# Mutating a nanobody against Thermodesulfobium cytidine deaminase

Target, cytidine deaminase from Thermodesulfobium: MNLLLNLDFKNKIDKDLIEVLINEAEEASTFSYSPYSKFSVGSSLLLENRNIVRGCNIENSSYGSTICAERVAIFKAISSGERNFLCLAIYNKDILPYPCGCCLQVMSEFVCKHFPIILISDKEKKVVCFSELLKQPFSLNK

Starting binder, a nanobody (VHH): DVQLVESGGGLVQPGGSLRLSCAASESLSKMQLMAWYRQGPGEQRELVAVILGSKYIKYADSVKGRFTISRDNAKNMVYLLMSNLRPEDTAVYYCNRAGADPWGQGTQVTVSS

Folding the sequences together gives this model.
């Protein structure tokens, strides 16, 4: 069962729309700034209004200052006033780009436990929900 | 909130062509993803074509090579040019913002000799 095809509580998300989202993540990875790792990641965030926001990883030689692709997309959306997200796709050509703990913690402020995340490489695709990756995020008032 | 009004349907012979139009009540420049869906008798609504912005386009396999989606943001219009029509293309066609409510009334296309 493709969980993403049935995550629209009021509307279905068609396979061809998922392919659009995947293509946007692939395109976004071409803008990666990753001179240190050579590890290019792109992301695409589907908003409730059906607009798509791209992100790519932006590395820093002080590695703690590196910003992942998924956070770039989320921050762009949030700073533009958007609050409701439907799906996030993350692409790297070589391996499935599982989000790190920092990225998952940032996501936890804005997405529900059932939020679909599509992980994509040139060889495989996998759909997971947010809670499969981070069951108990830190929260002060939830 | 956004109203989408479909038009251009009708009765056409197999092999014929039709151009469907979709008028949006709000600026299309703010709606990156637009799509055409169709629903045949007794069937579920299915995606036919989707356009992201002005250039990225994806078609359902059943219509690839025969249908062309386009948009004109200045006129707030989305189009579906259908050529080489077949009886199985008979359906009510809907323009929609990638599966978002609300849906319009649709426009009937009937392909029959």
């Amino acid at each position: 069962m493709n969980l993403l095809l049935n995550l629209d509580f009021k509307n279905k998300i068609d396979k061809d729309l998922i392919e659009v989202l995947i293509n946007e993540a692939e395109e976004a990875s071409t803008f990666s700034y990753s001179p240190y790792s050579k590890f290019s990641v792109g992301s695409s965030l589907l908003l409730e209004n059906r607009n798509i926001v791209r992100g790519c990883n932006i590395e820093n030689s002080s590695y703690g200052s590196t910003i992942c692709a998924e956070r770039v997309a989320i921050f762009k959306a949030i700073s533009s006033g958007e609050r409701n997200f439907l799906c996030l796709a993350i692409y790297n050509k070589d391996i499935l780009p599982y989000p790190c703990g920092c990225c998952l913690q940032v996501m936890s402020e804005f997405v529900c436990k059932h939020f679909p995340i599509i992980l994509i490489s040139d060889k495989e695709k996998k759909v997971v929900c947010f809670s499969e990756l981070l069951k108990q995020p830190f929260s002060l008032n939830k | 909130d956004v109203q989408l009004v479909e038009s251009g349907g009708g009765l056409v012979q197999p092999g014929g062509s039709l151009r469907l139009s979709c008028a949006a009540s709000e600026s299309l420049s703010k709606m990156q993803l637009m799509a055409w869906y169709r629903q045949g008798p007794g069937e579920q609504r299915e995606l036919v074509a989707v356009i992201l912005g002005s250039k990225y386009i994806k078609y359902a396999d059943s219509v690839k090579g025969r249908f062309t989606i386009s948009r004109d943001n200045a006129k707030n219009m989305v189009y579906l040019l259908m050529s080489n029509l077949r009886p199985e293309d008979t359906a009510v066609y809907y323009c929609n913002r990638a599966g978002a409510d609300p849906w319009g009334q649709g426009t009937q296309v009937t392909v029959s000799s």

Residues are numbered sequentially along each chain, without an antibody numbering scheme. All structures and binding effects described here were predicted by computation, and none was measured.

The target site included a helical stretch, where hydrophobic Leu17 and Val20 lay among Asp16, Glu19, Asn23 and Glu24, with Asp14 in an adjoining loop. Beside it ran Asn49 and the strand residues Arg50, Asn51 and Ile52. The binder's CDR2 and framework Leu47 lay against the helical region, while CDR1 and CDR3 met the strand. Each variant was built on and compared with the baseline, the best design so far.

## 1. p.Tyr56Phe + p.Gly99Asp

The model indicated that p.Tyr56Phe + p.Gly99Asp greatly weakened the interface. In CDR2, Phe56 kept the tyrosine's packing on target Val20 and Asn23. In CDR3, Asp99 made a backbone hydrogen bond to target Arg50, which glycine had only grazed, but binder Arg97 lost its bond to the target Asn49 backbone. A carboxylate may be unwelcome near target Asp14, although neither mutation was tested alone.

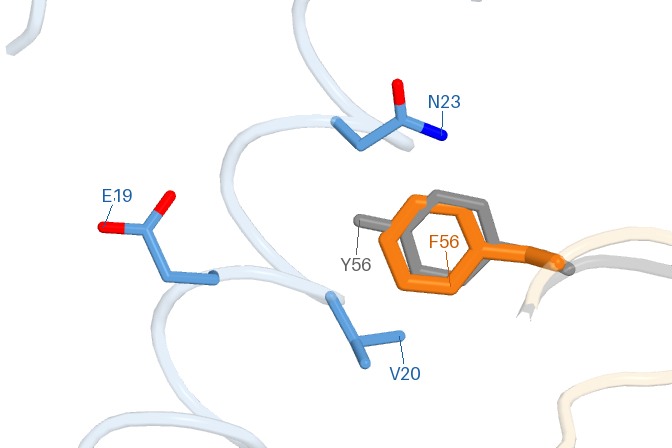
Binder p.Tyr56Phe is shown with target Glu19, Val20 and Asn23, with the old side chain gray, the new one orange and target residues blue. Here and below, any dashes link polar atoms that lie close in one sampled model; the text follows the consensus of the predictions, so the two can differ.

## 2. p.Tyr56Trp + p.Ala98Pro

For predicted binding, p.Tyr56Trp + p.Ala98Pro was very harmful, and no reliable complex emerged. CDR3 Ala98 had packed on target Leu17 and Arg50 and hydrogen-bonded to Arg50 through its backbone. Proline restricts the backbone and lacks an amide hydrogen, while tryptophan adds bulk at position 56. Either could have been responsible.

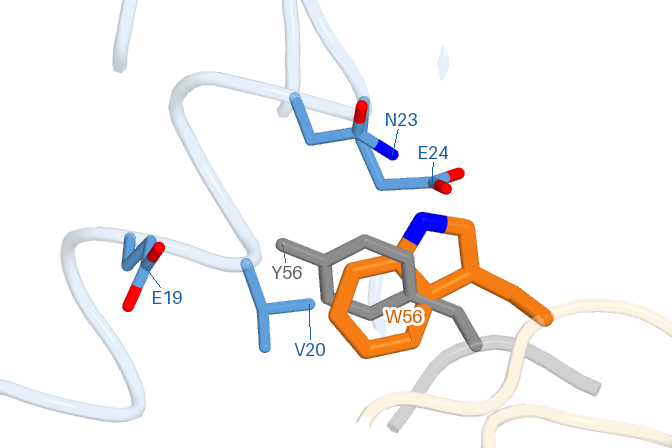
Binder p.Tyr56Trp is shown with target Glu19, Val20, Asn23 and Glu24.

## 3. p.Ala98Val

With p.Ala98Val, the computed consequence for complex formation was a large loss. The binder could no longer be placed with confidence. Alanine's methyl group had sat against target Leu17 and Arg50, and branched valine probably needed more room than was available, a reading that also fits the proline variant.

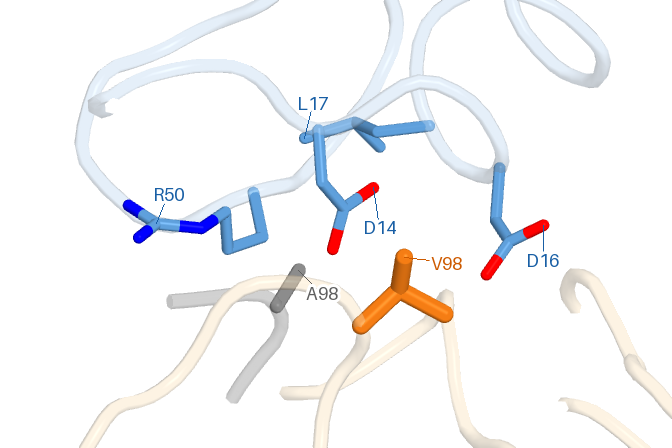
Binder p.Ala98Val is shown with target Asp14, Asp16, Leu17 and Arg50.

## 4. p.Lys58Asn + p.Ala100Arg

All told, the p.Lys58Asn + p.Ala100Arg variant was predicted to bind far more weakly, with no dependable pose. CDR2 Lys58 had lain against acidic target Asp16 and Glu19, and CDR3 Ala100 against target Arg50. The pair thus removed a positive charge beside acids and added one beside a base, and either change may have hurt.

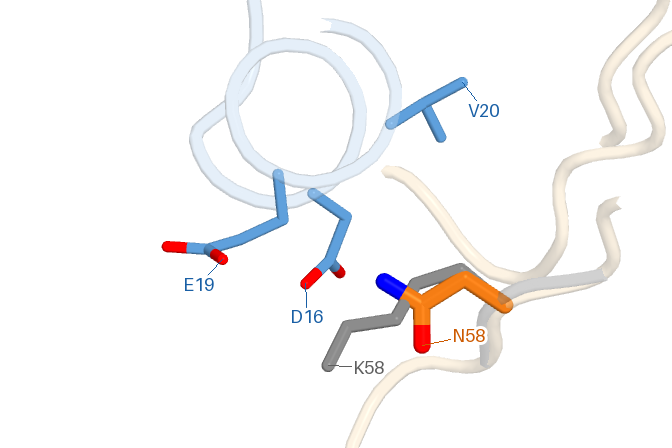
Binder p.Lys58Asn is shown with target Asp16, Glu19 and Val20, with the variant laid onto the earlier design's pose.

## 5. p.Lys58Arg

In terms of modelled binding, the p.Lys58Arg variant was improved. Arginine retained lysine's packing on target Asp16 and Glu19, reached Val20 as well, and formed a salt bridge with Asp16. Its longer reach and broad guanidinium group probably positioned the same charge more effectively. This variant became the baseline.

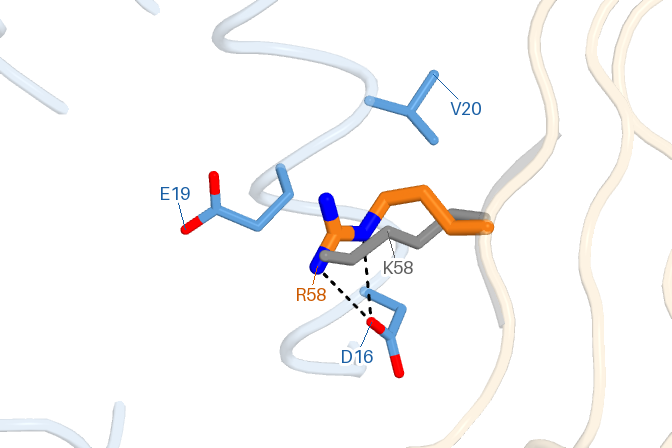
Binder p.Lys58Arg is shown with target Asp16, Glu19 and Val20.

## 6. p.Lys30Ile + p.Leu33Tyr

According to the model, p.Lys30Ile + p.Leu33Tyr severely weakened the interface, leaving its geometry uncertain. In CDR1, the Lys30 backbone had hydrogen-bonded to target Asn51, and Leu33 had packed on target Ile52. Tyrosine may have been too large for that hydrophobic contact, or isoleucine may have disturbed the loop.

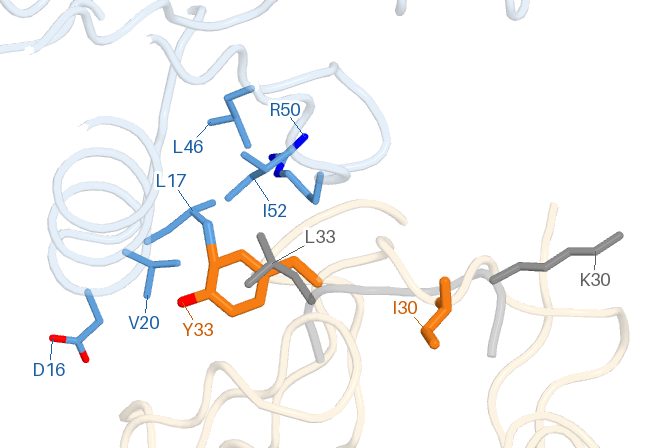
Binder p.Leu33Tyr and p.Lys30Ile are shown with target Asp16, Leu17, Val20, Leu46, Arg50 and Ile52.

## 7. p.Leu52Tyr + p.Tyr56Leu

For computed binding, p.Leu52Tyr + p.Tyr56Leu was harmful. Both CDR2 positions kept their target partners: Val20, Glu24 and Ile52 for position 52, and Val20 and Asn23 for position 56. However, binder Gln32 lost its packing on target Asn51 and its hydrogen bond to the Ile52 backbone, and binder Leu33 switched from target Ile52 to Leu17. Redistributing bulk in CDR2 apparently unsettled CDR1.

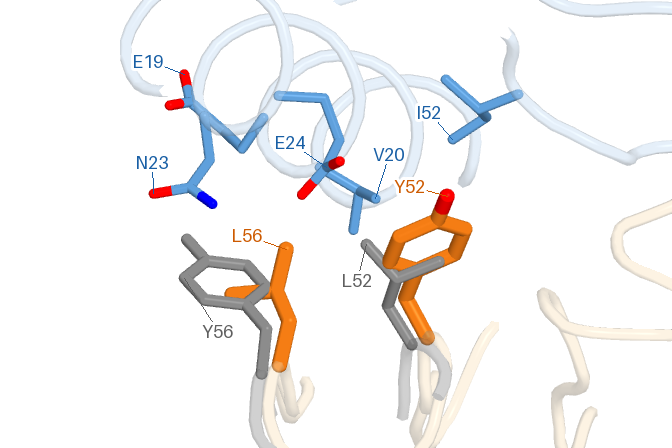
Binder p.Leu52Tyr and p.Tyr56Leu are shown with target Glu19, Val20, Asn23, Glu24 and Ile52.

## 8. p.Gln32Phe + p.Tyr56Arg

The pair p.Gln32Phe + p.Tyr56Arg brought a large predicted loss in complex formation and gave no trustworthy pose. Phenylalanine could not reproduce the hydrogen bond from the Gln32 side chain to the target Ile52 backbone. Arginine also removed the ring that had rested on target Val20, so the cause remained ambiguous.

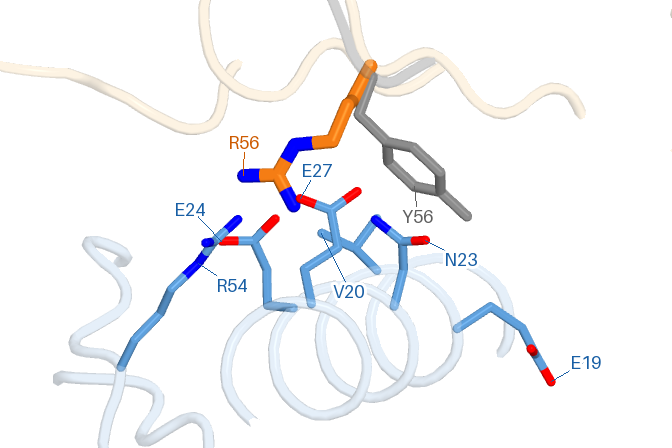
Binder p.Tyr56Arg is shown with target Glu19, Val20, Asn23, Glu24, Glu27 and Arg54, with the variant laid onto the earlier design's pose.

## 9. p.Val50Lys

Overall, the p.Val50Lys variant was expected to bind much more weakly, and its placement was unresolved. CDR2 Val50 had packed on target Leu17. Despite the acids nearby, a long, charged side chain was probably too costly to bury against leucine.

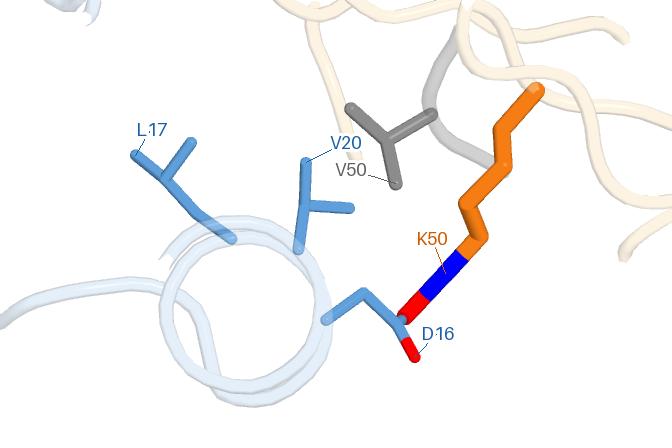
Binder p.Val50Lys is shown with target Asp16, Leu17 and Val20.

## 10. p.Arg58Ser

Binding-wise, the p.Arg58Ser variant was predicted to be badly impaired, with no credible pose. Short, neutral serine could supply neither the salt bridge to target Asp16 nor arginine's reach across Glu19 and Val20. This single mutation supported the inference that position 58 needed length and positive charge.

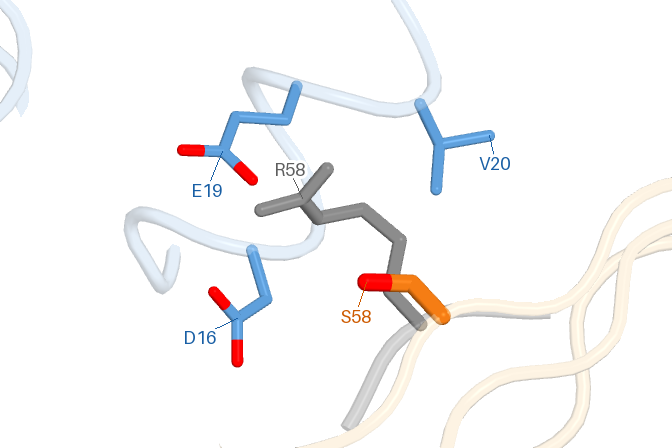
Binder p.Arg58Ser is shown with target Asp16, Glu19 and Val20.

## 11. p.Tyr56Arg + p.Gly99Lys

The model suggested that p.Tyr56Arg + p.Gly99Lys weakened the interface, and the pose shifted. Arg56 exchanged packing on target Val20 and Asn23 for a salt bridge with Glu24, but came close to the like charge of target Arg54. Lys99 packed on target Asp14 in place of glycine's backbone bond to Arg50, and binder Tyr37 gained a hydrogen bond to Asp14.

Meanwhile, binder Arg58 lost its salt bridge, and binder Leu33 and Leu52 left target Ile52 and Val20, respectively. The new contacts apparently did not repay these losses.

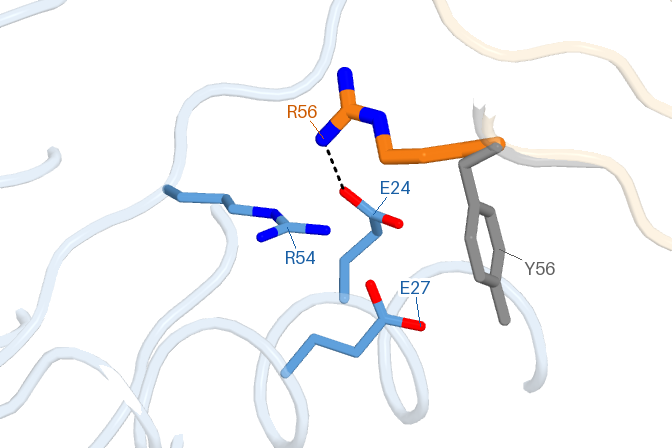
Binder p.Tyr56Arg is shown with target Glu24, Glu27 and Arg54, with the old binder laid onto the new pose.

## 12. p.Tyr59Glu + p.Gly99Arg

For predicted binding, p.Tyr59Glu + p.Gly99Arg was beneficial. Arg99 preserved the backbone bond to target Arg50 and added packing and a salt bridge with target Asp14. Framework Tyr37 also packed on and hydrogen-bonded to Asp14. In CDR2, Glu59 only brushed target Asp16, as tyrosine had. The contacts pointed to Arg99, though its effect was not isolated. Both mutations joined Arg58 in the baseline.

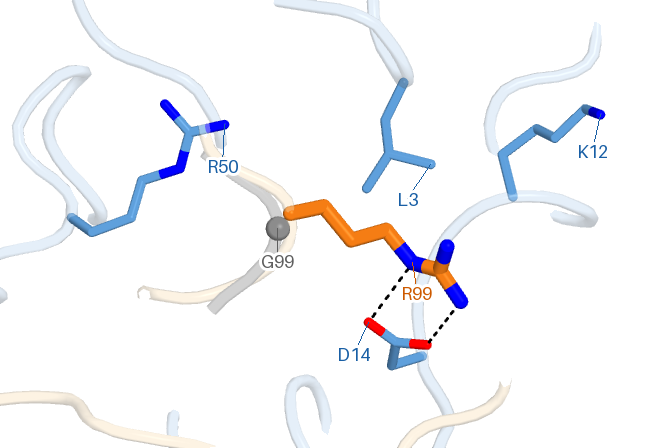
Binder p.Gly99Arg is shown with target Leu3, Lys12, Asp14 and Arg50.

## 13. p.Leu33Pro

For p.Leu33Pro, the modelled effect on complex formation was a large loss. Leu33 had spanned target Leu17 and Ile52, whereas proline reached only Leu17. Binder Leu52 picked up contact with target Ile52, evidently without compensating. Together with the tyrosine variant, this suggested that leucine's size and shape suited the position.

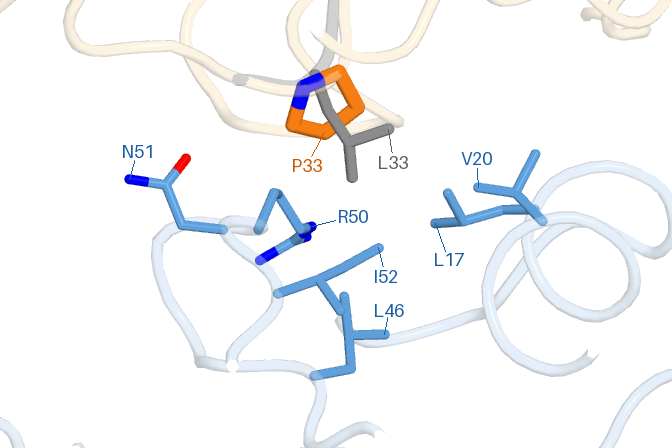
Binder p.Leu33Pro is shown with target Leu17, Val20, Leu46, Arg50, Asn51 and Ile52.

## 14. p.Lys30Asn + p.Arg97Tyr

On balance, the p.Lys30Asn + p.Arg97Tyr variant was computed to bind far more weakly, and no convincing complex formed. CDR3 Arg97 had hydrogen-bonded to the target Asn49 backbone, packed on target Arg50 and bonded to it through its own backbone. A rigid ring may not have matched that arrangement, although asparagine could also have disturbed position 30's backbone bond to target Asn51.

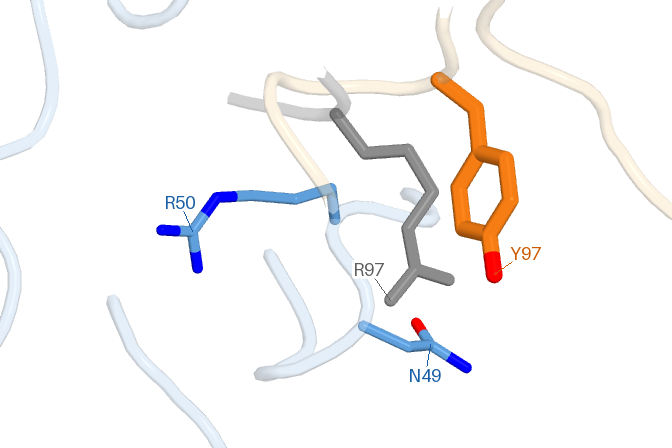
Binder p.Arg97Tyr is shown with target Asn49 and Arg50.

## 15. p.Gln32Phe + p.Arg58Asn

As to expected binding, the p.Gln32Phe + p.Arg58Asn variant was severely impaired, without a well-defined pose. It removed both the amide that bonded to the target Ile52 backbone and the charge paired with target Asp16. Since serine at position 58 had been damaging alone, this result said little about Phe32 itself.

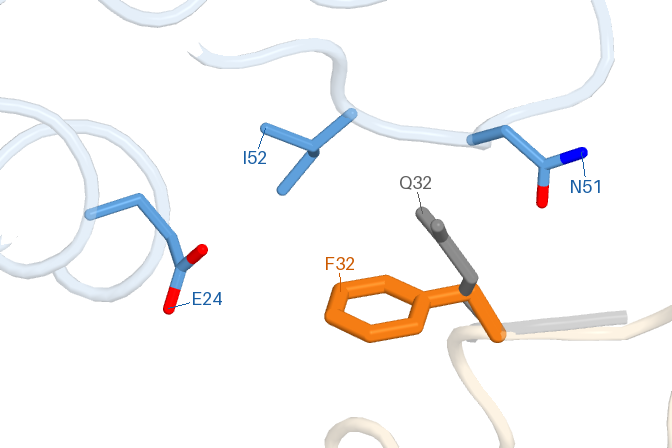
Binder p.Gln32Phe is shown with target Glu24, Asn51 and Ile52.

## 16. p.Ala100Phe

In the model, p.Ala100Phe weakened the interface. The ring extended alanine's contact with target Arg50 to Glu48 and Asn49, and binder Leu52 gained packing on target Ile52. Yet binder Lys30 and Arg99 lost their backbone bonds to target Asn51 and Arg50, and binder Leu33 left Ile52. The extra bulk probably disturbed the fit along the strand.

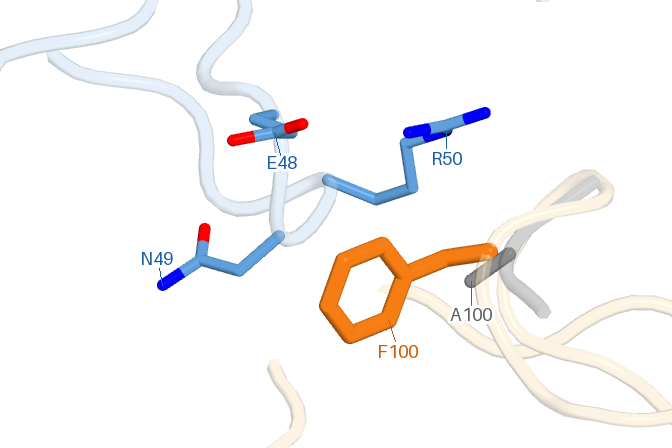
Binder p.Ala100Phe is shown with target Glu48, Asn49 and Arg50.

## 17. p.Val50Pro + p.Glu59Phe

For modelled binding, p.Val50Pro + p.Glu59Phe was highly detrimental. Binder position 50 went from grazing target Asp16 and Val20 to grazing Leu17 and Val20, and Phe59 made no lasting target contact. Such marginal changes did not explain the result. Elsewhere, binder Leu52 and Tyr56 lost target Val20, and binder Leu33 lost target Ile52, perhaps because proline distorted the start of CDR2.

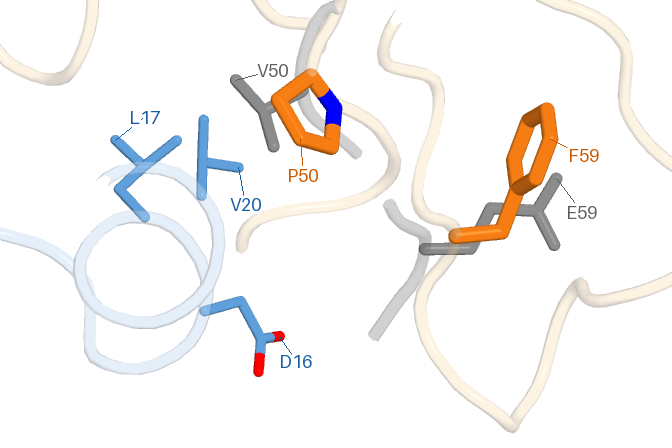
Binder p.Val50Pro and p.Glu59Phe are shown with target Asp16, Leu17 and Val20.

## The final design

The best design was variant 12, carrying p.Lys58Arg + p.Tyr59Glu + p.Gly99Arg. It was predicted to bind far better than the starting nanobody, with a confidently modelled interface that also included a salt bridge from framework Asp61 to target Lys15.

Final sequence: DVQLVESGGGLVQPGGSLRLSCAASESLSKMQLMAWYRQGPGEQRELVAVILGSKYIREADSVKGRFTISRDNAKNMVYLLMSNLRPEDTAVYYCNRARADPWGQGTQVTVSS

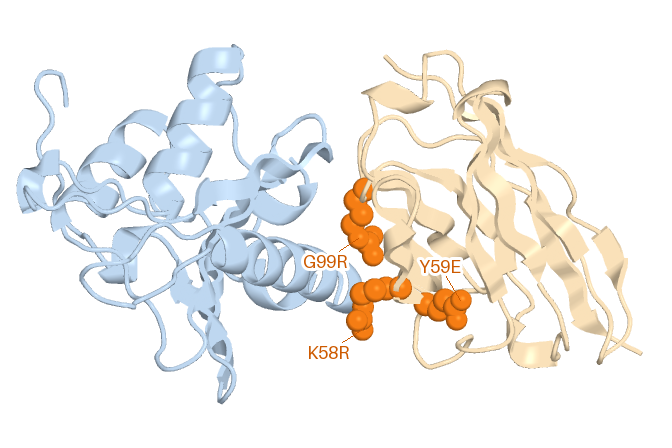
The whole final complex is shown with the target pale blue, the binder pale orange and the side chains that differ from the start as orange spheres.

## What the target wants from a binder

The predictions favored arginine at binder position 58 to pair with target Asp16 and, less certainly, at 99 to pair with target Asp14, assisted by binder Tyr37. Between the charged residues, they favored well-fitted hydrophobic packing: binder Leu33 on target Leu17 and Ile52, and binder Leu52 and Tyr56 on target Val20.

Along the target strand, they favored preserving the hydrogen bonds from binder Lys30, Gln32 and residues 97 to 99, with small alanines at 98 and 100. The preferences for binder Lys30, Gln32, Leu52, Tyr56 and Arg97 were tentative, because these residues were only replaced in paired mutations.

The predictions argued against a short, neutral residue at binder position 58, lysine at 50, proline at 33 and added bulk at 98 or 100. A new contact was a poor trade when it came at the expense of existing hydrogen bonds and packing.